Engineering a nanobody against a DUF1797 family protein

The target is a small protein of the DUF1797 family from Streptococcaceae. Its binding site spans a helix near the amino terminus, the edge of a neighboring strand and the carboxyl terminus.

Target sequence: MKSHLLAIMNRLNRLVEGGDPKETYNFEREGEVMLTVSYSPEDEAFALRYPKQKDASLFDDIDLVAIEIYDMIY

Starting nanobody: QVQLQESGGGLVQAGGSLRLSCKASGISIRYLDLTWYRQAPGKERELVALIDPDGVIITVDSVKGRFTISRDNVQNTVYLEMNNLKPEDTAVYYCNAFDVLLGLTYWGQGTQVTVSS

Backbone model:
């Protein structure tokens, strides 16, 4: 048995614990970057950057970020 | 007993390539998250690339487009193909396997990669 959401939550928590806003995770599917995620300790929020968008979208709810990653990637 | 053994490290000139391997024994990697980490002297260990059981990949910006992680469930091995190496990539590279449901983590002992300018 496997859980995509539990795996995603562990990865997001790692970003939070790292505390480095320059650390960026590029989520890739079939060789293409689908979503870029980082965490800002100052804003207490995740920054999500979609393909072809200049600006990141800020989310302060880790559950919503995990759901978005799930929808984009799985 | 579970063991992860890295190989393929070494000394290479900037712009060069290396392929790291991590052979697992005592456990199947089929349902595990597989990750390469690296640690440079005086720095904290950092995630480089992750591949999950479905083949979804995470890479960090510093290696995006240059490093490729892959898995071979038949050979029970994970790979890191490193291209266009830079002196900043110099570090000990560690293989990590994680069972998400059981919360169990396994580490290799590391392999040194040194990139000369």
């Amino acid at each position: 048995m496997k859980s995509h959401l539990l795996a995603i939550m562990n990865r997001l928590n790692r970003l939070v614990e790292g505390g480095d806003p320059k650390e960026t995770y590029n989520f890739e599917r079939e060789g293409e970057v689908m979503l870029t995620v980082s965490y800002s300790p100052e804003d207490e929020a995740f920054a999500l950057r979609y393909p072809k968008q200049k600006d990141a979208s800020l989310f302060d709810d880790i559950d919503l970020v995990a759901i978005e990653i799930y929808d984009m990637i799985y | 007993q579970v063991q992860l053994q890295e190989s393929g490290g070494g000394l290479v000139q900037a712009g060069g390539s290396l392929r790291l391997s991590c052979k697992a024994s005592g456990i199947s990697i089929r349902y595990l998250d597989l990750t390469w980490y690296r640690q440079a002297p005086g720095k904290e260990r950092e995630l480089v690339a992750l591949i999950d059981p479905d083949g979804v990949i995470i890479t960090v910006d510093s290696v995006k487009g240059r490093f490729t992680i892959s898995r071979d469930n038949v050979q029970n091995t994970v790979y890191l193909e490193m291209n266009n190496l830079k002196p900043e990539d110099t570090a000990v590279y560690y293989c990590n396997a994680f069972d998400v449901l059981l919360g169990l983590t396994y580490w290799g002992q590391g392999t040194q990669v040194t990139v000369s300018s």

Residues are numbered sequentially along each chain, without an antibody numbering scheme. All structures and binding effects here are computational predictions, and none comes from experiment.

At the outset, the nanobody's CDR2 pairs backbone to backbone with the target's strand at Asn26 and Glu28. CDR1 and CDR2 supply aspartates to the target's Arg11 and Lys2, while CDR3 rests against its first few residues. Each step makes substitutions in the best nanobody so far, called the template, and is judged against it.

The first step puts leucine in place of Gly55 in CDR2 and glutamate in place of Asp99 in CDR3. Neither original residue has a steady contact with the target. The variant shows a gain in predicted affinity and becomes the template. Leu55 only grazes the target's Glu28 and Glu99 makes no lasting contact, but the binder's Phe98 now lies against the target's Asn10. The benefit may be indirect, through loop shape.

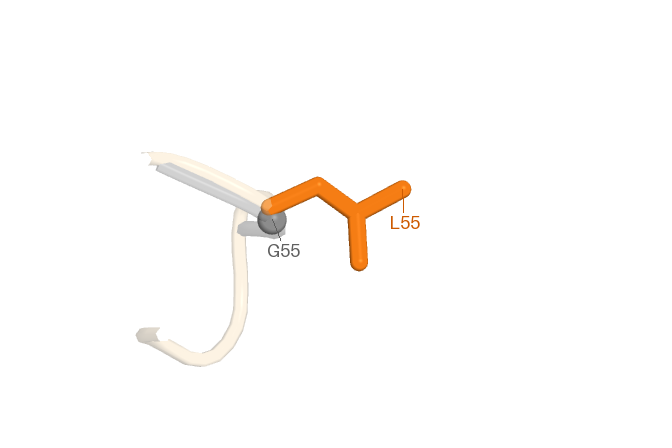
Leucine in place of Gly55, with old side chains gray and new ones orange; target residues, blue in these close-ups, are too distant to be drawn here. Throughout, dashed lines are the polar contacts of just the one model drawn; the text counts only contacts that most of the models share.

The second step puts isoleucine in place of Asp33 in CDR1, with aspartate in place of Leu50 and valine in place of Ile57 in CDR2. Asp33 forms a salt bridge with the target's Arg11, Leu50 lies against that arginine, and Ile57 pairs with its Glu28. Set against the template, this variant is predicted to be a stronger binder, and it is carried forward. Asp50 bridges both Arg11 and Arg14 of the target, Ile33 meets its Ala7, and Val57 keeps the backbone bond. The acid has in effect moved to where it can serve two arginines, a plausible source of the gain.

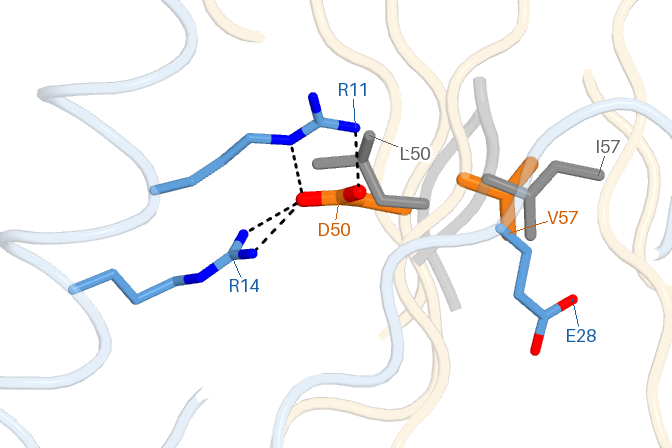
Valine in place of Ile57 and aspartate in place of Leu50, with the target's Arg11, Arg14 and Glu28.

Next come proline in place of Ile33 and asparagine in place of CDR3's Leu101, residues that cover the target's Ala7 and Met1 respectively. The result is a steep decline in predicted binding. Neither new residue holds a contact, and the binder's Tyr31 leaves the target's Lys2. Losing two nonpolar contacts is a likely cause, and proline may also distort CDR1.

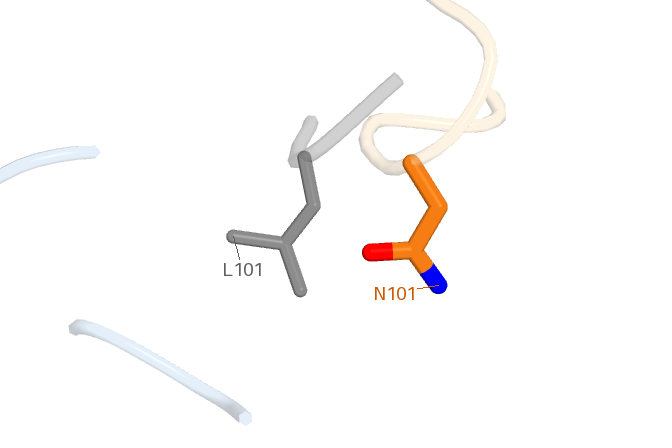
Asparagine in place of Leu101, with the old binder laid onto the new pose and no target residue near enough to draw.

Step four puts glycine in place of Thr35 in CDR1, asparagine in place of Asp54 and isoleucine in place of Leu55. Thr35 and Leu55 are peripheral, whereas Asp54 pairs with the target's Lys2 and contacts its His4 and Tyr74. Modelled binding suffers. Asn54 retains the histidine and tyrosine contacts, but a neutral amide cannot form the salt bridge, which may explain the loss.

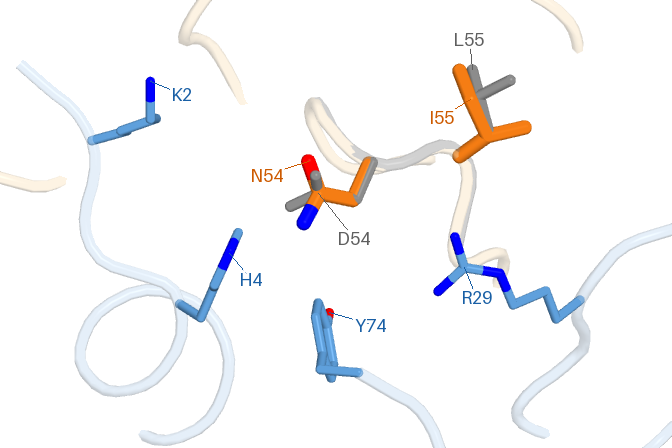
Asparagine in place of Asp54 and isoleucine in place of Leu55, with the target's Lys2, His4, Arg29 and Tyr74.

Step five puts arginine in place of Asp50, glycine in place of Glu99 and lysine in place of Leu101. Asp50 holds the target's two arginines, Glu99 skims its Met1, and Leu101 rests on that methionine. The predicted grip loosens sharply, and no reliable complex emerges. Arg50 would bring positive charge to an already positive patch, so repulsion is a reasonable suspect.

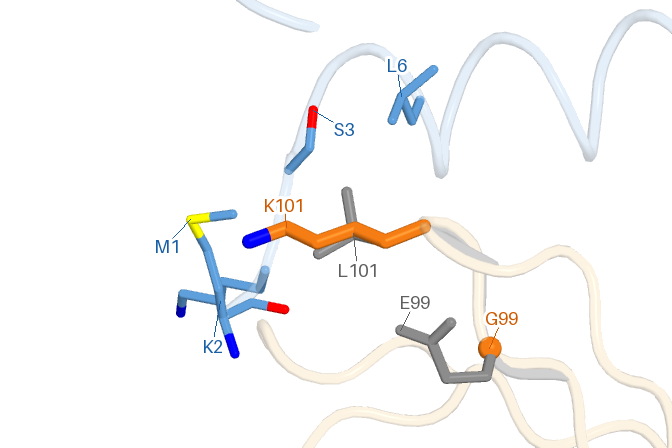
Lysine in place of Leu101 and glycine in place of Glu99, laid onto the template's pose beside the target's Met1, Lys2, Ser3 and Leu6.

Step six puts asparagine in place of Asp52 in CDR2, lysine in place of Val57 and methionine in place of Leu101. Asp52 bonds to the target's Arg11 and Tyr74, while the other two meet its Glu28 and Met1. There is a large loss of predicted affinity. Lys57 preserves the strand pairing and Met101 gains contacts, but Asn52 keeps only the tyrosine bond, and the binder's Asp50 releases the target's Arg14. Weaker charge pairing probably outweighs the added packing.

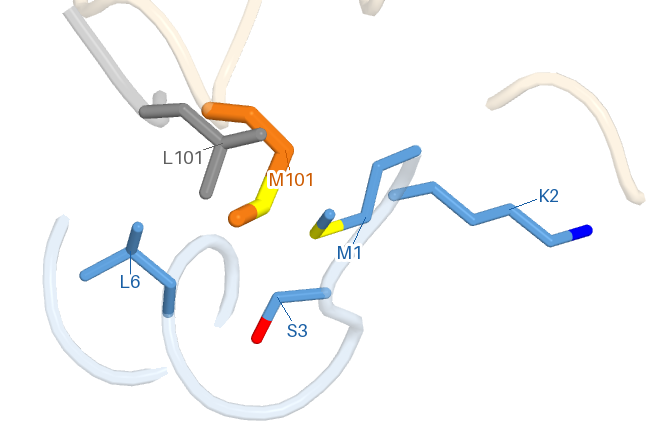
Methionine in place of Leu101, with the target's Met1, Lys2, Ser3 and Leu6.

Step seven puts tyrosine in place of Thr35, at the fringe of the target's Arg14, and tryptophan in place of the doubly bridged Asp50. This variant is expected to be a much weaker binder. Its position on the target is uncertain, perhaps because two large rings crowd the arginines while removing their counter-charge.

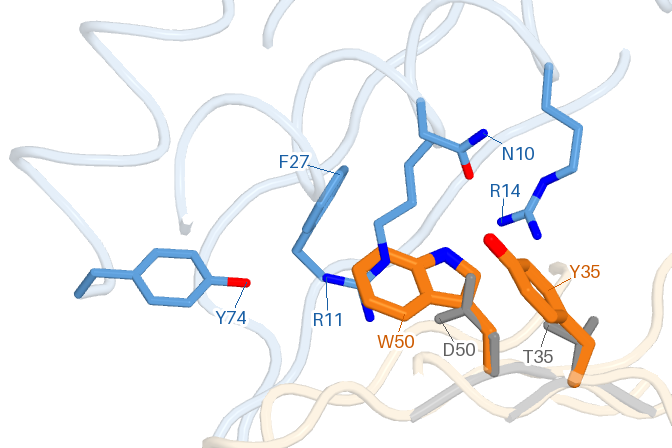
Tryptophan in place of Asp50 and tyrosine in place of Thr35, laid onto the template's pose near the target's Asn10, Arg11 and Arg14.

Step eight puts leucine in place of Ile33, serine in place of Thr35 and alanine in place of CDR2's Pro53. Ile33 sits on the target's Ala7, and the others brush its Arg14 and Lys2. These substitutions bring no real shift in predicted binding, and the template stays. Leu33 leans on the target's Arg11 instead, Ser35 remains marginal and Ala53 loses touch. One nonpolar contact seems to substitute for another.

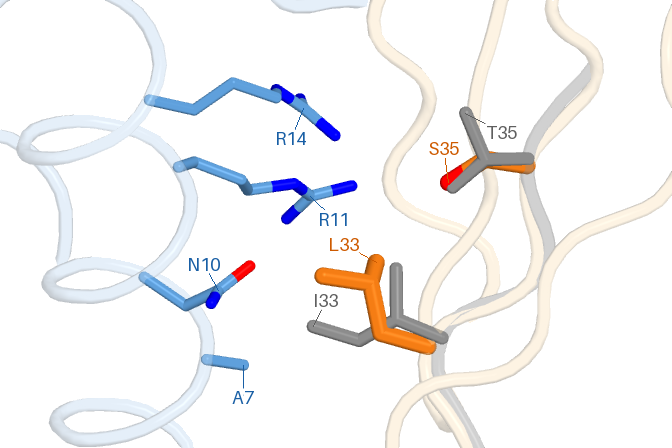
Leucine in place of Ile33 and serine in place of Thr35, with the target's Ala7, Asn10, Arg11 and Arg14.

Step nine puts threonine in place of Ile51 and tyrosine in place of Val56, both in CDR2, and phenylalanine in place of Leu101. Ile51 is just within reach of the target's Arg11, Val56 nestles against its Ile73 and Tyr74, and Leu101 covers its Met1. Computed binding suffers badly, with no dependable pose. Tyrosine may be too large for the valine's niche, though the other substitutions could contribute.

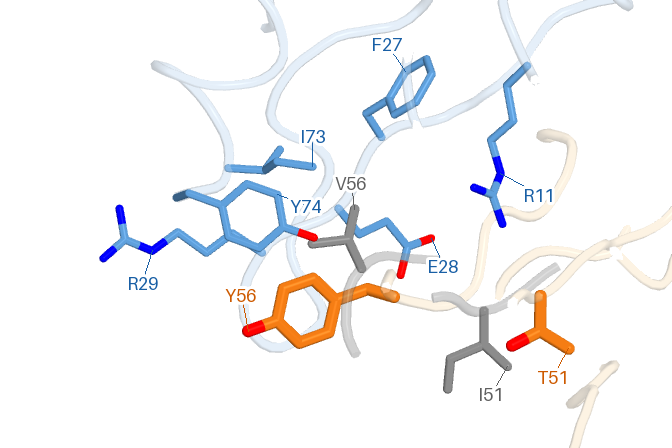
Tyrosine in place of Val56 and threonine in place of Ile51, with target residues including Arg11, Phe27, Ile73 and Tyr74.

Step ten puts glycine in place of CDR1's Tyr31, which lies over the target's Met1 and Lys2, leucine in place of the arginine-binding Asp50, and isoleucine in place of the strand-pairing Val57. The modelled grip loosens greatly, leaving the pose unresolved. Leu50 and Ile57 were both in the starting nanobody, but Asp33 was then present. With neither 33 nor 50 acidic, the target's arginines probably lack enough compensating charge.

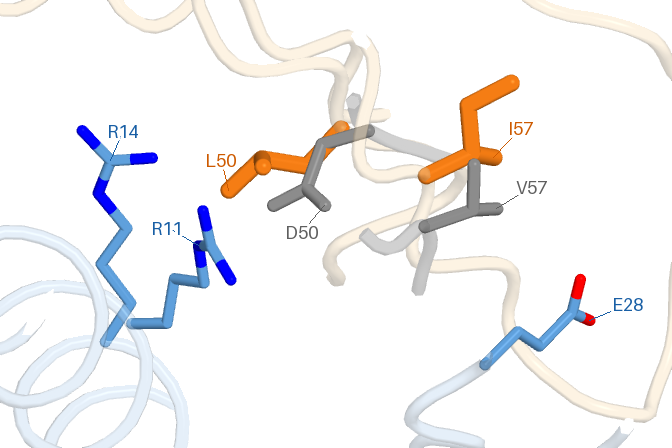
Leucine in place of Asp50 and isoleucine in place of Val57, with the target's Arg11, Arg14 and Glu28.

Step eleven puts glutamine in place of the peripheral Ile51 and methionine in place of CDR3's Val100, which contacts the target's Leu6 and Ala7. Predicted affinity falls a long way. Both new residues keep the old contacts, so the interface offers no clear explanation.

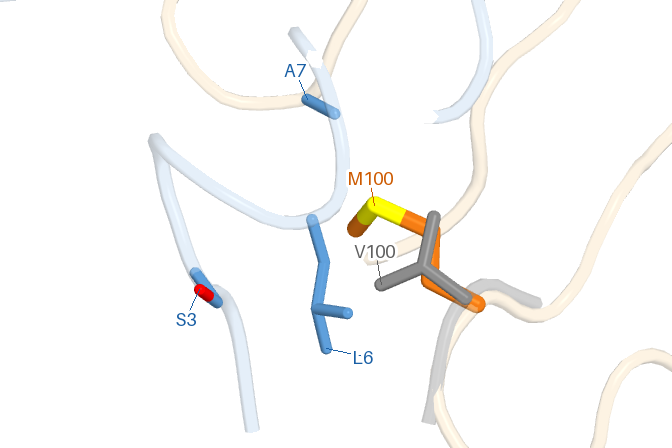
Methionine in place of Val100, with the target's Ser3, Leu6 and Ala7.

Step twelve puts leucine in place of Asp50 and serine in place of Asp54, the partners of the target's arginine pair and Lys2 respectively. The variant is predicted to bind far more weakly than the template and has no convincing placement. Removing two acids from opposite a basic surface is the likely reason.

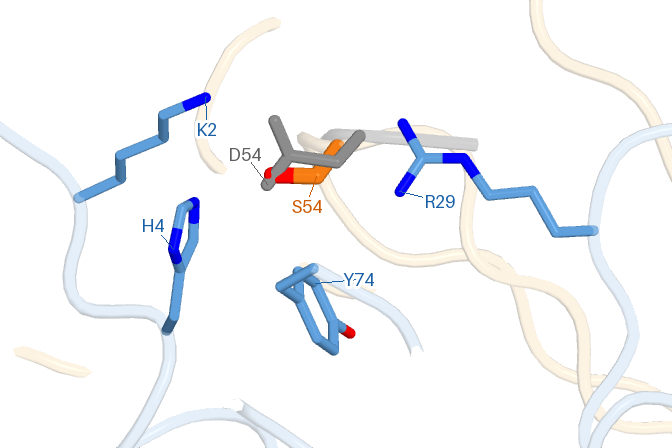
Serine in place of Asp54, laid onto the template's pose with the target's Lys2, His4, Arg29 and Tyr74.

Step thirteen puts phenylalanine in place of Tyr31, arginine in place of Thr35 and threonine in place of CDR2's Ile58. Tyr31 covers the target's first two residues, Thr35 borders its Arg14, and Ile58 fits among its Arg11, Tyr25 and Phe27. What follows is a marked decline in computed binding. Phe31 keeps its contacts, but Thr58 reaches only the target's Phe27, and Arg35, although bonded to its Asn10, sits close to its Arg14. Poorer packing and like-charge repulsion may both contribute.

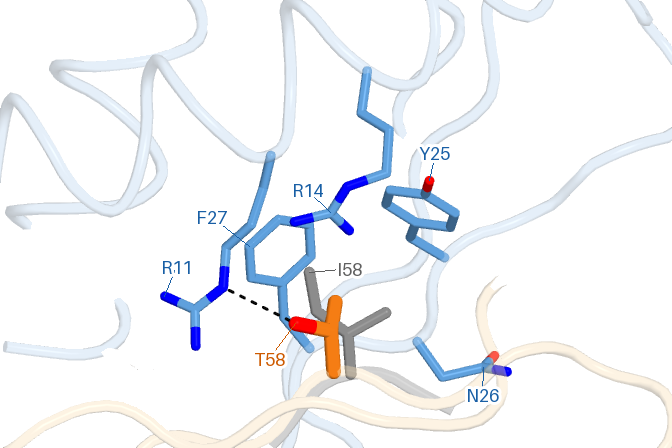
Threonine in place of Ile58, with target residues including Arg11, Tyr25 and Phe27.

Step fourteen puts glutamate in place of Ile58, aspartate in place of CDR3's Phe98 and phenylalanine in place of Leu101. The originals contact the target's aromatic pair and Arg11, its Asn10, and its Met1, in that order. Predicted binding suffers heavily, even though Asp98 gains a salt bridge to the target's Arg14 and Phe101 reaches its Leu6. Glu58 loses the Arg11 contact and sets a charge against aromatic rings, which is probably costly. Extra acid evidently does not ensure a better design.

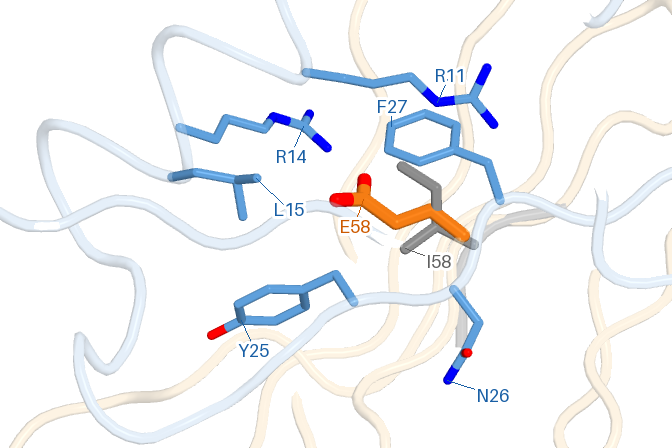
Glutamate in place of Ile58, with target residues including Arg11, Arg14, Tyr25 and Phe27.

Step fifteen puts aspartate in place of Tyr31, valine in place of Ile58 and leucine in place of Phe98. These positions face the target's amino terminus, its aromatic pair and Arg11, and its Asn10. The predicted grip tightens, and this variant becomes the template. Asp31 hydrogen-bonds to the backbone of the target's Met1, Leu98 stays on its Asn10, and Val58 keeps all three of isoleucine's partners. Valine resembles threonine in shape, which suggests that nonpolar character matters at 58, but no single substitution can be credited.

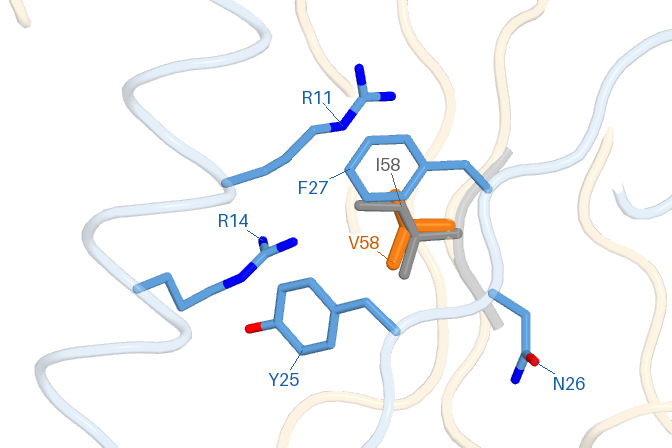
Valine in place of Ile58, with target residues including Arg11, Tyr25 and Phe27.

Step sixteen puts glutamate in place of Asp50, tyrosine in place of Leu55 and leucine in place of Val56. Asp50 bridges the target's arginines, Leu55 is at the rim, and Val56 contacts its Ile73 and Tyr74 and bonds through the backbone to Arg11. The outcome is a large loss in modelled affinity. Glu50 keeps both salt bridges, but Leu56 trades the target's Tyr74 for Phe27 and loses the backbone bond, and the binder's Asp31 and Asp52 also shed contacts. Longer side chains may disturb a close fit.

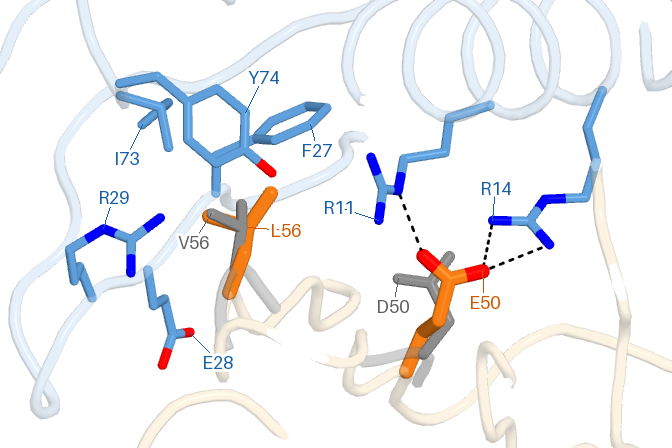
Leucine in place of Val56 and glutamate in place of Asp50, with target residues including Arg11, Arg14, Phe27, Ile73 and Tyr74.

Step seventeen puts histidine in place of the rim residue Leu55, tyrosine in place of Val58, which adjoins the target's Tyr25 and Phe27, and tryptophan in place of Leu101, which covers its Met1 and Leu6. This variant is computed to be a far weaker binder, without a trustworthy pose. Crowding, particularly at 58, is a plausible cause.

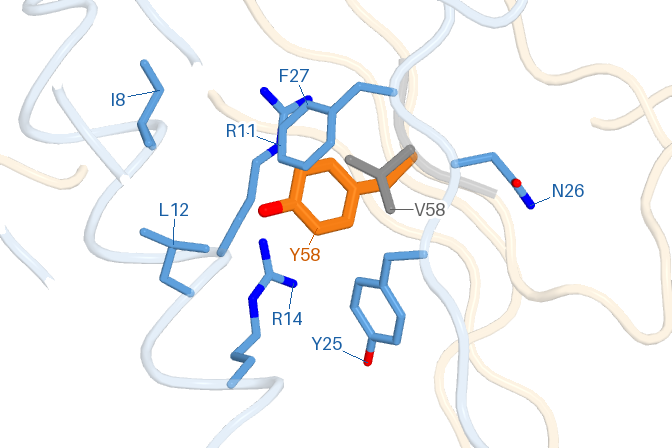
Tyrosine in place of Val58, with target residues including Arg11, Leu12, Tyr25 and Phe27.

Step eighteen puts serine in place of Thr35, beside the target's Arg14, and alanine in place of Val100, which rests on its Leu6. Predicted binding is essentially unchanged, so the template is kept. Ala100 makes only slight contact, while the binder's framework Tyr37 gains a hydrogen bond to the target's Arg14. Both positions appear to tolerate smaller side chains.

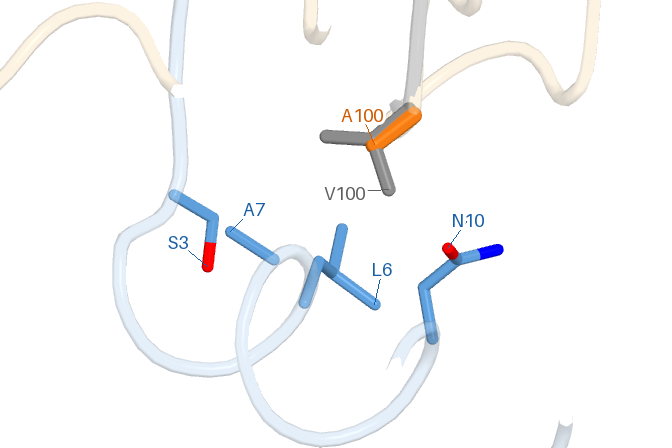
Alanine in place of Val100, with the target's Ser3, Leu6, Ala7 and Asn10.

The best design is the template from step fifteen, which differs from the start by Asp31, Ile33, Asp50, Leu55, Val57, Val58, Leu98 and Glu99. It is predicted to bind far better than the starting nanobody, and its interface is modelled with confidence.

Final nanobody: QVQLQESGGGLVQAGGSLRLSCKASGISIRDLILTWYRQAPGKERELVADIDPDLVVVTVDSVKGRFTISRDNVQNTVYLEMNNLKPEDTAVYYCNALEVLLGLTYWGQGTQVTVSS

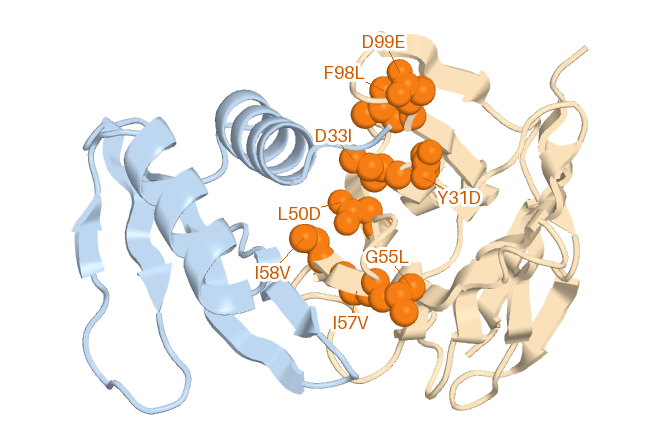
The final complex, with the target pale blue, the binder pale orange and the side chains that differ from the start as orange spheres.

Against this target, the predictions favor an acidic CDR2 with compact nonpolar side chains among the charges. The binder's Asp50 and Asp52 engage the target's Arg11, with Asp50 also reaching Arg14, and Asp54 engages its Lys2 and His4. The binder's Val56 suits the target's Ile73 and Tyr74, and valine or isoleucine at 58 suits its Tyr25 and Phe27. Binder positions 57 and 59 secure the strand edge through backbone bonds. Around this core, the favored design has Asp31 at the target's amino terminus and aliphatic residues at 33, 98, 100 and 101 along its helix.

The predictions disfavor neutralizing the CDR2 aspartates, placing positive charge at 35 or 50, enlarging Val56, putting polar or bulky residues at 58, and replacing Leu101. Because the substitutions always came in groups, these preferences are inferences, best supported where the same pattern recurs across several steps.